Biochemist: The target is an AMIN-like domain-containing protein from Mycolicibacterium: MAVARQGDHDSAVLTFTGTAVPGWTAQYVTTPLQNGTGQVLALPGQSVLEVLVLETPSPFSSPAGYTGPPVVFDQATPQINTVQFSAQGAGITQVFVTVNGNQPAFDVTALTNPTRIVIDVAD

The starting binder is an antibody Fv: VH: EVQLVESGGGLVQPDGSLRLSCAVSGYSIDSNNYWNWIRQTPGKGLEWVASVFVRPATFYNPSVKGRITISRDGSKNTFYLQMNSLRAEDTAVYYCAKRSDTPHGYYFDVWGQGTLVTVSS VL: DIQLTQSPSSLSASVGDRVTITCRASKSVSRYGNNLLNWYQQKPGRAPKLLIYANSNLQSGVPSRFSGSGSGTHFTLTISSLQPEDFATYYCQQYIGFTRTFGQGTKVEIK

The predicted pose of the binder on its target:
């Protein structure tokens, strides 16, 4: 997981192994729940964007799962506060993008070589 | 078969307002996708205007920000373009379009027939 | 803000000719080795139709005489053997970030 300023907006990038392009869903949630446990997560920022990546390719998904930092941030990203890995199971990867503004616009793009999900968040 | 049909075009006075509708059939606008307006003029060619996502996200071409609003009504399976303070430069054929689903790349895969908006004094 | 400039603005060619249309971006439209650029064909009175997505991928049902190449800021659409039905205007389009920009178009006339 990575986060960076893209000139006029912030982005978060989820990188996966393999060449399959996964499905995804994204939505702002008022009560972020960890998949599997049902625990309510205390996350920073005014808004929390839940990103689900469907049919997640290995090794990001299994058996070792995600091995990078569970939380990433960048001091140069005024809109994106943190990117937080939450859960992985049943072929779904759950990530929260925490945002300082009140539900700013976002755009999600799937890329290849390797598979990436890029989340752009407007200022 | 997914179909998009624009309506609400016509002749309007400068500084006037107009609301375009895009009726969608064969696909739910409540699905995980982006719904778009693109306009076309002889002088500027194709110009993307606005996009709306099912989970409240809208974004606009900077050239129309502040004057144009995109919205949706899931109960009618319809999305809209509200245009205010219209100028001659807004004269165009307006298309509504669906964005392609992942994993087939990100392009406008289904378009309506277009509706003409003419702004004249 | 990414501006796309196509060259030429119009051309005339004979059936069987090789035609090349260029699209130049004011900034790179590549992200992580992916070229976020599409090509559309538009015939008079009709909505645009996708030919090529992500620079080089031919859309289903599009004849193999169409191809795309390039990277970064310089892209080309090639028609290897022009046919009468290829009379149209061609547009490049980028989708990096929150902007969607089209080139000004290239009109292809058959002689």
């Amino acid at each position: 997981m990575a986060v960076a300023r893209q000139g006029d907006h912030d982005s978060a990038v989820l990188t996966f192994t393999g060449t399959a392009v996964p499905g995804w869903t994204a939505q702002y949630v008022t009560t972020p729940l960890q998949n599997g446990t049902g625990q309510v997560l205390a996350l920073p920022g005014q808004s929390v964007l839940e990103v689900l990546v469907l049919e997640t390719p290995s090794p990001f998904s299994s058996p070792a799962g995600y091995t990078g930092p569970p939380v990433v941030f960048d001091q140069a990203t005024p809109q994106i506060n943190t990117v937080q890995f939450s859960a992985q199971g049943a072929g779904i990867t759950q990530v929260f993008v925490t945002v300082n503004g009140n539900q700013p616009a976002f755009d999600v793009t799937a890329l290849t070589n390797p598979t990436r999900i890029v989340i752009d968040v407007a200022d | 078969e997914v179909q998009l049909v624009e309506s609400g075009g016509g002749l309007v006075q400068p500084d006037g307002s107009l609301r375009l509708s895009c009726a969608v059939s064969g696909y739910s606008i409540d699905s995980n996708n982006y719904w778009n307006w693109i306009r076309q003029t002889p002088g500027k060619g194709l110009e993307w205007v606005a996009s709306v996502f099912v989970r409240p996200a809208t974004f606009y071409n900077p050239s129309v920000k502040g004057r144009i609003t995109i919205s949706r009504d899931g109960s009618k399976n319809t999305f809209y373009l509200q245009m205010n303070s219209l100028r001659a430069e807004d004269t165009a054929v307006y298309y509504c379009a669906k964005r392609s689903d992942t994993p087939h790349g990100y392009y406008f895969d289904v378009w309506g027939q277009g509706t003409l908006v003419t702004v004249s004094s | 803000d990414i501006q796309l400039t196509q060259s030429p603005s119009s051309l005339s060619a004979s059936v069987g000719d090789r035609v090349t249309i260029t699209c130049r971006a004011s900034k790179s439209v590549s992200r992580y080795g992916n070229n976020l650029l599409n090509w559309y064909q538009q015939k008079p009175g009709r909505a645009p139709k996708l030919l090529i997505y992500a620079n080089s991928n031919l859309q289903s049902g599009v004849p193999s005489r169409f191809s795309g190449s390039g990277s970064g800021t310089h892209f080309t659409l090639t028609i290897s053997s022009l046919q009468p039905e290829d009379f149209a205007t061609y547009y490049c389009q980028q989708y990096i970030g929150f902007t969607r920009t089209f080139g000004q178009g290239t009109k292809v006339e058959i002689k």

How does it sit?

Structural biologist: All structures and outcomes here are predicted, not measured. Numbering is sequential along each chain; H: and L: mark heavy and light chain residues, and target residues have no prefix.

The antibody lies along the strand from F106 to L111. H:Y34 hydrogen-bonds to its backbone, H:R99 and L:R100 form salt bridges with D107, and L:F98 nestles against that aspartate and its neighbours. The heavy chain also covers W24, while L:R31 reaches D120. This design is the current lead.

Biochemist: H:F53 rests against W24 and F106. Imagine changing only that, with H:F53Y. How would affinity compare?

Structural biologist: Predicted affinity is comparable, so phenylalanine stays. Tyrosine keeps those contacts and hydrogen-bonds to the A26 backbone, perhaps only repaying the cost of taking its hydroxyl out of water.

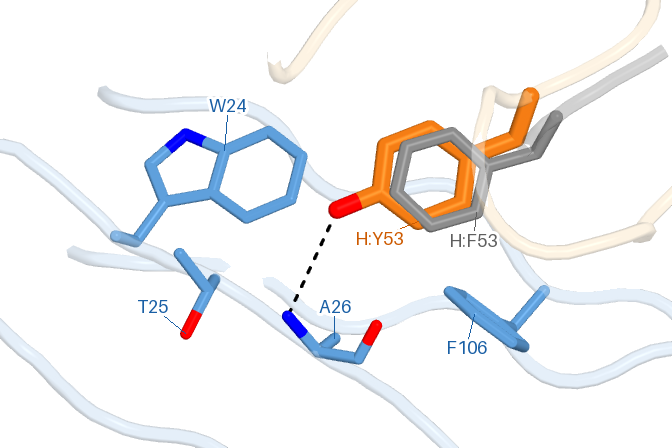
H:F53Y beside W24, A26 and F106, with the old side chain gray, the new one orange and target residues blue. The close-ups each come from a single predicted structure, whose polar contacts are dashed; the text goes by what most predictions agree on, which may be fewer bonds.

Biochemist: L:N34 touches L111 and hydrogen-bonds to T112. Would L:N34D be preferred over the current lead?

Structural biologist: No, the lead is predicted to bind far better. Aspartate keeps those interactions and adds a salt bridge to R116, while L:R31 gains a hydrogen bond to S11. The contacts don't explain the loss.

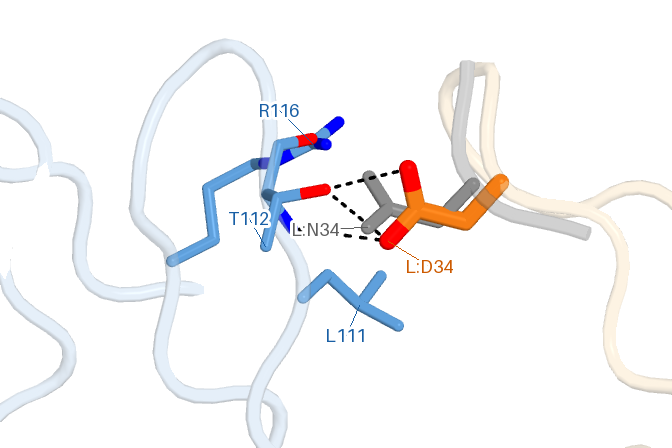
L:N34D with L111, T112 and R116.

Biochemist: H:Y106 lies against T109 and hydrogen-bonds to W24 and the A110 backbone. Does binding get worse or better with H:Y106T?

Structural biologist: Most likely neither, as modelled, so the lead stands. Threonine only grazes T109, and H:A57 loses A105, suggesting that the tyrosine's contacts are dispensable.

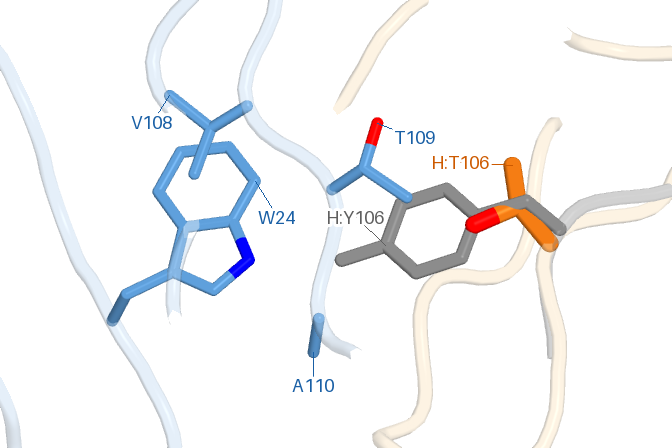
H:Y106T near W24, T109 and A110.

Biochemist: H:Y34 touches W24 and hydrogen-bonds to D107 and the backbone of F106 and V108. Would H:Y34A, with H:Y106L beside T109, leave binding unaffected?

Structural biologist: No, predicted binding drops. Alanine makes no steady contact, leucine merely brushes the strand, and the pose shifts, taking H:N32 off W24 and T25. Since H:Y106 tolerates threonine, I suspect H:Y34A, though neither edit is isolated.

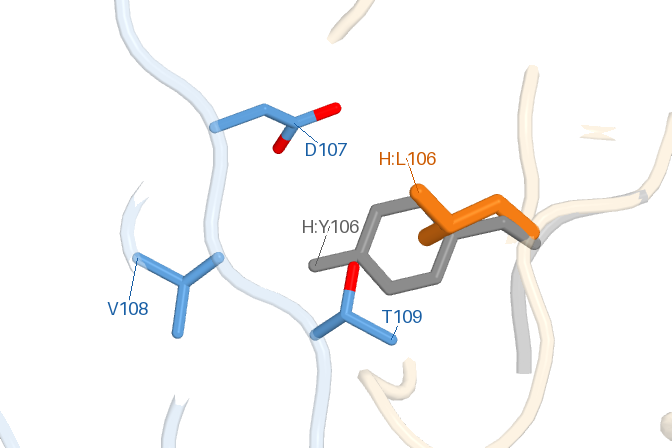
H:Y106L near D107, V108 and T109, with the old binder laid onto the new pose.

Biochemist: L:Y32 sits against V13, L111 and R116. Rate L:Y32W together with H:Y34W at the strand-binding tyrosine: helps, hurts, or neutral?

Structural biologist: It hurts badly in the prediction, which finds no reliable pose. Tryptophan may be too bulky at either site, and it lacks tyrosine's hydroxyl, but I can't separate the edits.

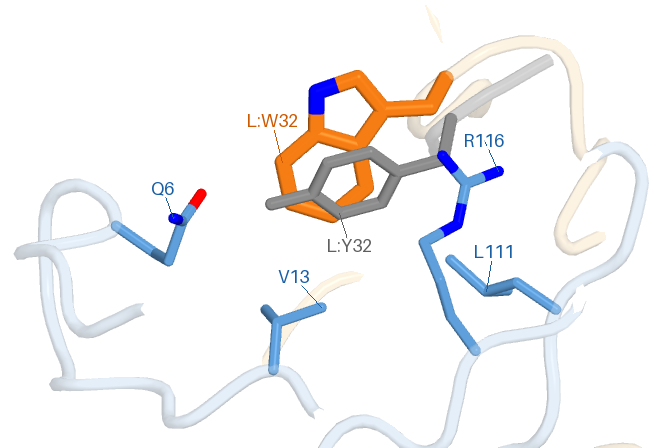
L:Y32W with V13, L111 and R116.

Biochemist: H:R99 pairs with D107 and hydrogen-bonds to the V108 backbone; L:L36 just brushes L111. How would affinity compare with H:R99Y and L:L36I?

Structural biologist: Computed affinity is far lower, and the placement becomes uncertain. Losing a positive charge beside D107 is a plausible cause, although the isoleucine could contribute.

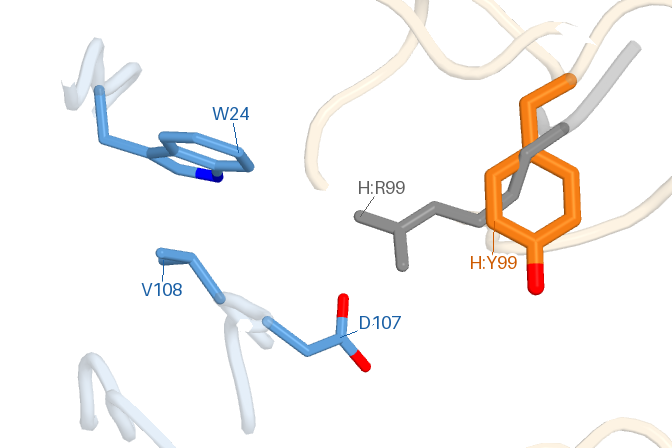
H:R99Y beside W24, D107 and V108.

Biochemist: L:R100 and H:Y34 both engage D107. Would a variant with L:R100D and H:Y34W be preferred?

Structural biologist: No, the current lead is expected to bind far better. The variant has no dependable pose. The new aspartate probably repels D107, but H:Y34W, now present in two heavy losses, is also suspect.

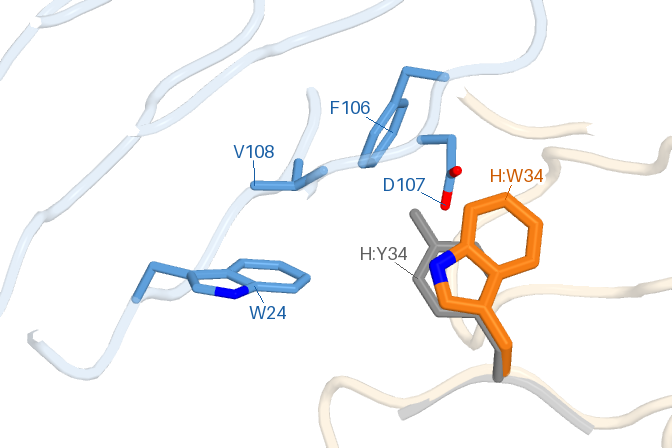
H:Y34W near W24, F106, D107 and V108, with the variant laid onto the earlier pose.

Biochemist: L:R31 forms a salt bridge with D120. Is binding worse or better with L:R31N?

Structural biologist: Far worse, by prediction, with no trustworthy pose to inspect. Asparagine is shorter and neutral, so either reach or charge could matter.

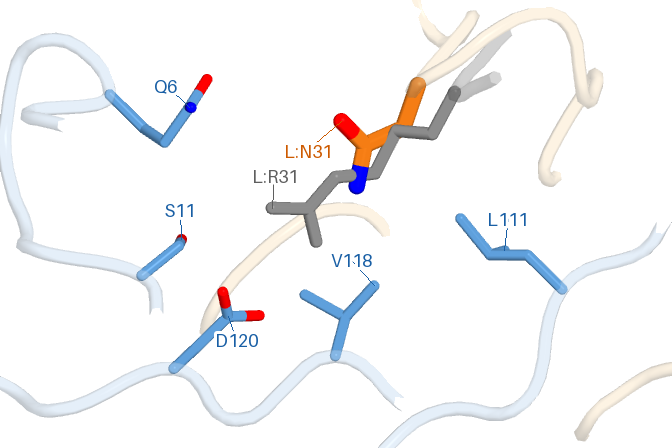
L:R31N with Q6, S11, V118 and D120.

Biochemist: Is it true that L:R31Y, replacing that same partner of D120, would leave binding unaffected?

Structural biologist: Yes, essentially, as modelled, so arginine stays. Tyrosine lies against Q6 and V118 and hydrogen-bonds to H9 and D120, while L:Y32 trades R116 for Q6 and S11. Apparently a long side chain with new contacts can do without the charge.

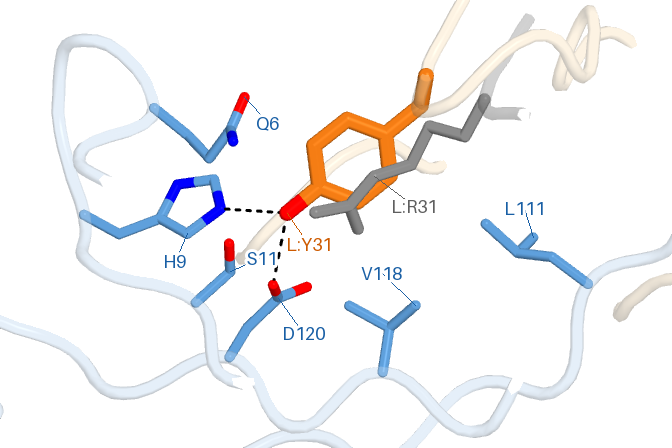
L:R31Y among Q6, H9, V118 and D120.

Biochemist: L:F98 contacts H9, A105 through D107, and D120 through A122. Does L:F98S help, hurt, or do neither?

Structural biologist: It hurts predicted binding severely, and no convincing pose emerges. Small, polar serine presumably cannot fill the space the ring occupies between those strands.

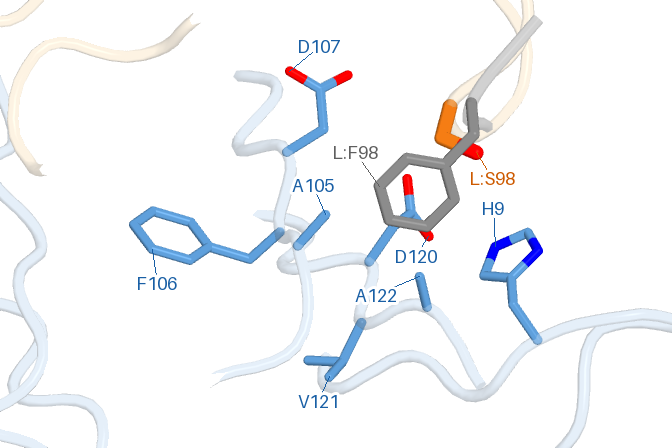
L:F98S near H9, F106, D107 and V121, with the variant laid onto the earlier pose.

Biochemist: H:A57 touches A105 and F106, while H:H104 has no steady contact. Imagine H:A57S with H:H104G. How would affinity compare?

Structural biologist: Predicted affinity is higher, and this variant becomes the current lead. Serine hydrogen-bonds to the F106 backbone, and glycine bonds backbone to backbone with A110, though H:N32 loses T25. Small residues may fasten the loops along the strand, but neither edit can take sole credit.

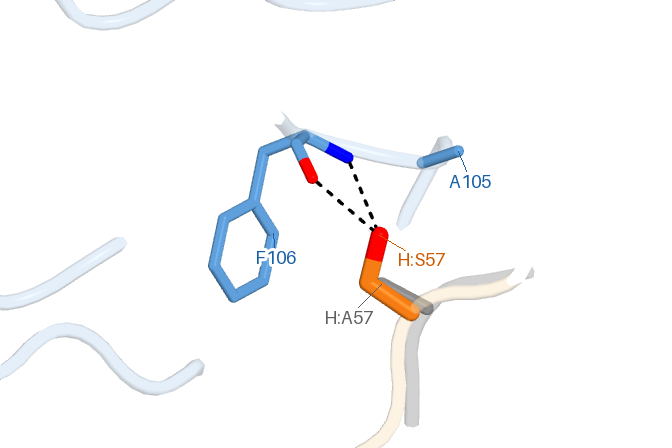
H:A57S beside A105 and F106.

Biochemist: H:Y106 now contacts T109 and A110, and L:F98 still sits between the strands. Would H:Y106Q with L:F98N be preferred?

Structural biologist: No, the current lead has better predicted binding. Both new side chains only skim the target, and H:Y34 loses its hydrogen bonds to D107 and V108. The earlier single edits make the missing phenylalanine the likelier cause.

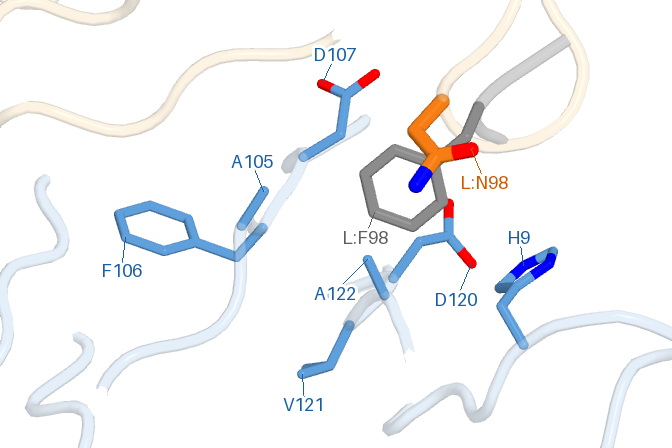
L:F98N with H9, D107 and A122.

Biochemist: H:R55 leans on Q27. Does binding get worse or better with H:R55G?

Structural biologist: Better, the prediction says, so the edit joins the current lead. Glycine makes a backbone-to-backbone hydrogen bond with Y28, perhaps because its flexibility lets the loop approach. That seems to outweigh the hydrogen bonds lost from H:Y34 to D107 and from L:Y32 to R116.

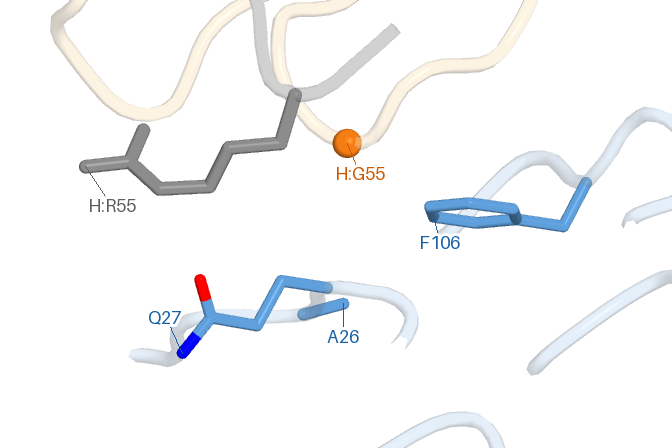
H:R55G near A26, Q27 and F106.

Biochemist: H:S57 touches F106 and hydrogen-bonds to its backbone. Would H:S57F leave binding unaffected?

Structural biologist: No, computed binding drops sharply. Phenylalanine contacts Y28 and F106, but serine's hydrogen bond disappears, as does the one from H:G55 to Y28. The ring probably wedges the loop away where alanine or serine fits.

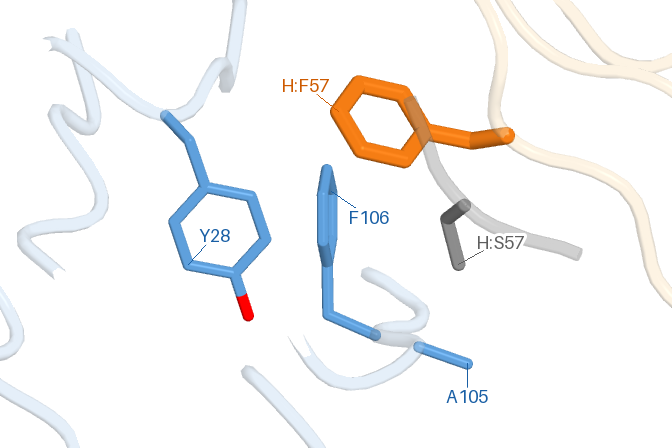
H:S57F with Y28, A105 and F106.

Biochemist: L:I96 has no lasting contact with the target. Rate L:I96E: helps, hurts, or neutral?

Structural biologist: Neutral in the prediction, so isoleucine stays. Glutamate finds no steady partner either, which probably explains the indifference.

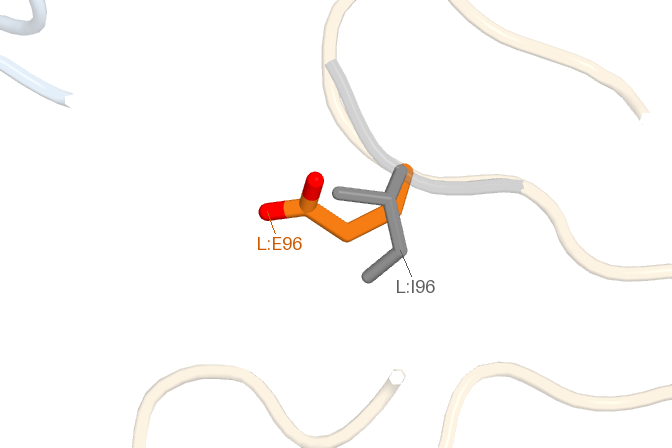
L:I96E, with no target residue close enough to draw.

Biochemist: H:P103 touches V21 and A110, and L:F98 keeps its place by D107 and V121. How would affinity compare with H:P103L and L:F98K?

Structural biologist: It is predicted to be far lower. Leucine keeps proline's contacts and adds L111 and T112, but lysine scarcely reaches D8, H9 and A122. Losing the ring again seems the likeliest cause, although the edits aren't separated.

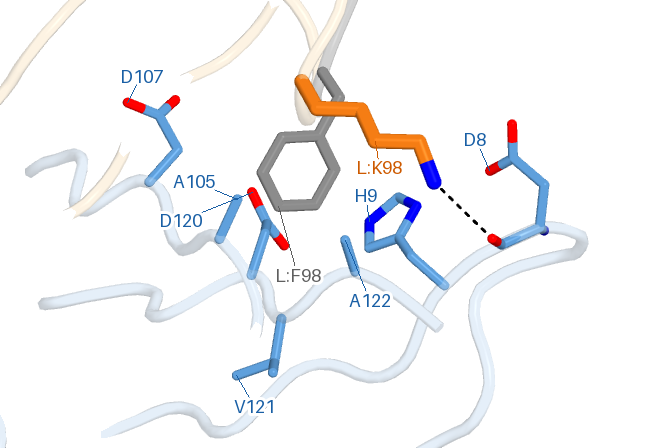
L:F98K near D8, H9 and A122.

Biochemist: Which design comes out best overall?

Structural biologist: The one carrying H:R55G, H:A57S and H:H104G, which has a confidently modelled interface and is predicted to bind far better than the start: VH: EVQLVESGGGLVQPDGSLRLSCAVSGYSIDSNNYWNWIRQTPGKGLEWVASVFVGPSTFYNPSVKGRITISRDGSKNTFYLQMNSLRAEDTAVYYCAKRSDTPGGYYFDVWGQGTLVTVSS VL: DIQLTQSPSSLSASVGDRVTITCRASKSVSRYGNNLLNWYQQKPGRAPKLLIYANSNLQSGVPSRFSGSGSGTHFTLTISSLQPEDFATYYCQQYIGFTRTFGQGTKVEIK

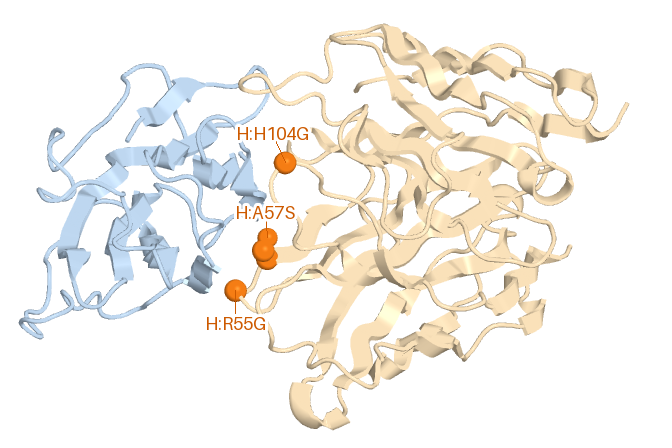
The whole final complex, with the target pale blue, the binder pale orange and side chains that differ from the start as orange spheres.

Biochemist: So what does this target want from a binder?

Structural biologist: The predictions favor hydrogen bonds to its exposed backbone from small loop residues: H:G55 at Y28 and, assessed only as a pair, H:S57 at F106 and H:G104 at A110.

They also favor keeping the L:F98 ring between the strands, neutral L:N34 beside T112, and a side chain that reaches D120, either L:R31 or tyrosine in its place. H:Y34 along the strand, and H:R99 and L:R100 against D107, look worth preserving, though that evidence comes from combined edits. H:F53, H:Y106 and L:I96 each tolerate the single edit tried.

The predictions argue against bulk at H:S57, polar or charged replacements for L:F98, asparagine at L:R31, and aspartate at L:N34, where even a new salt bridge accompanies much weaker computed binding.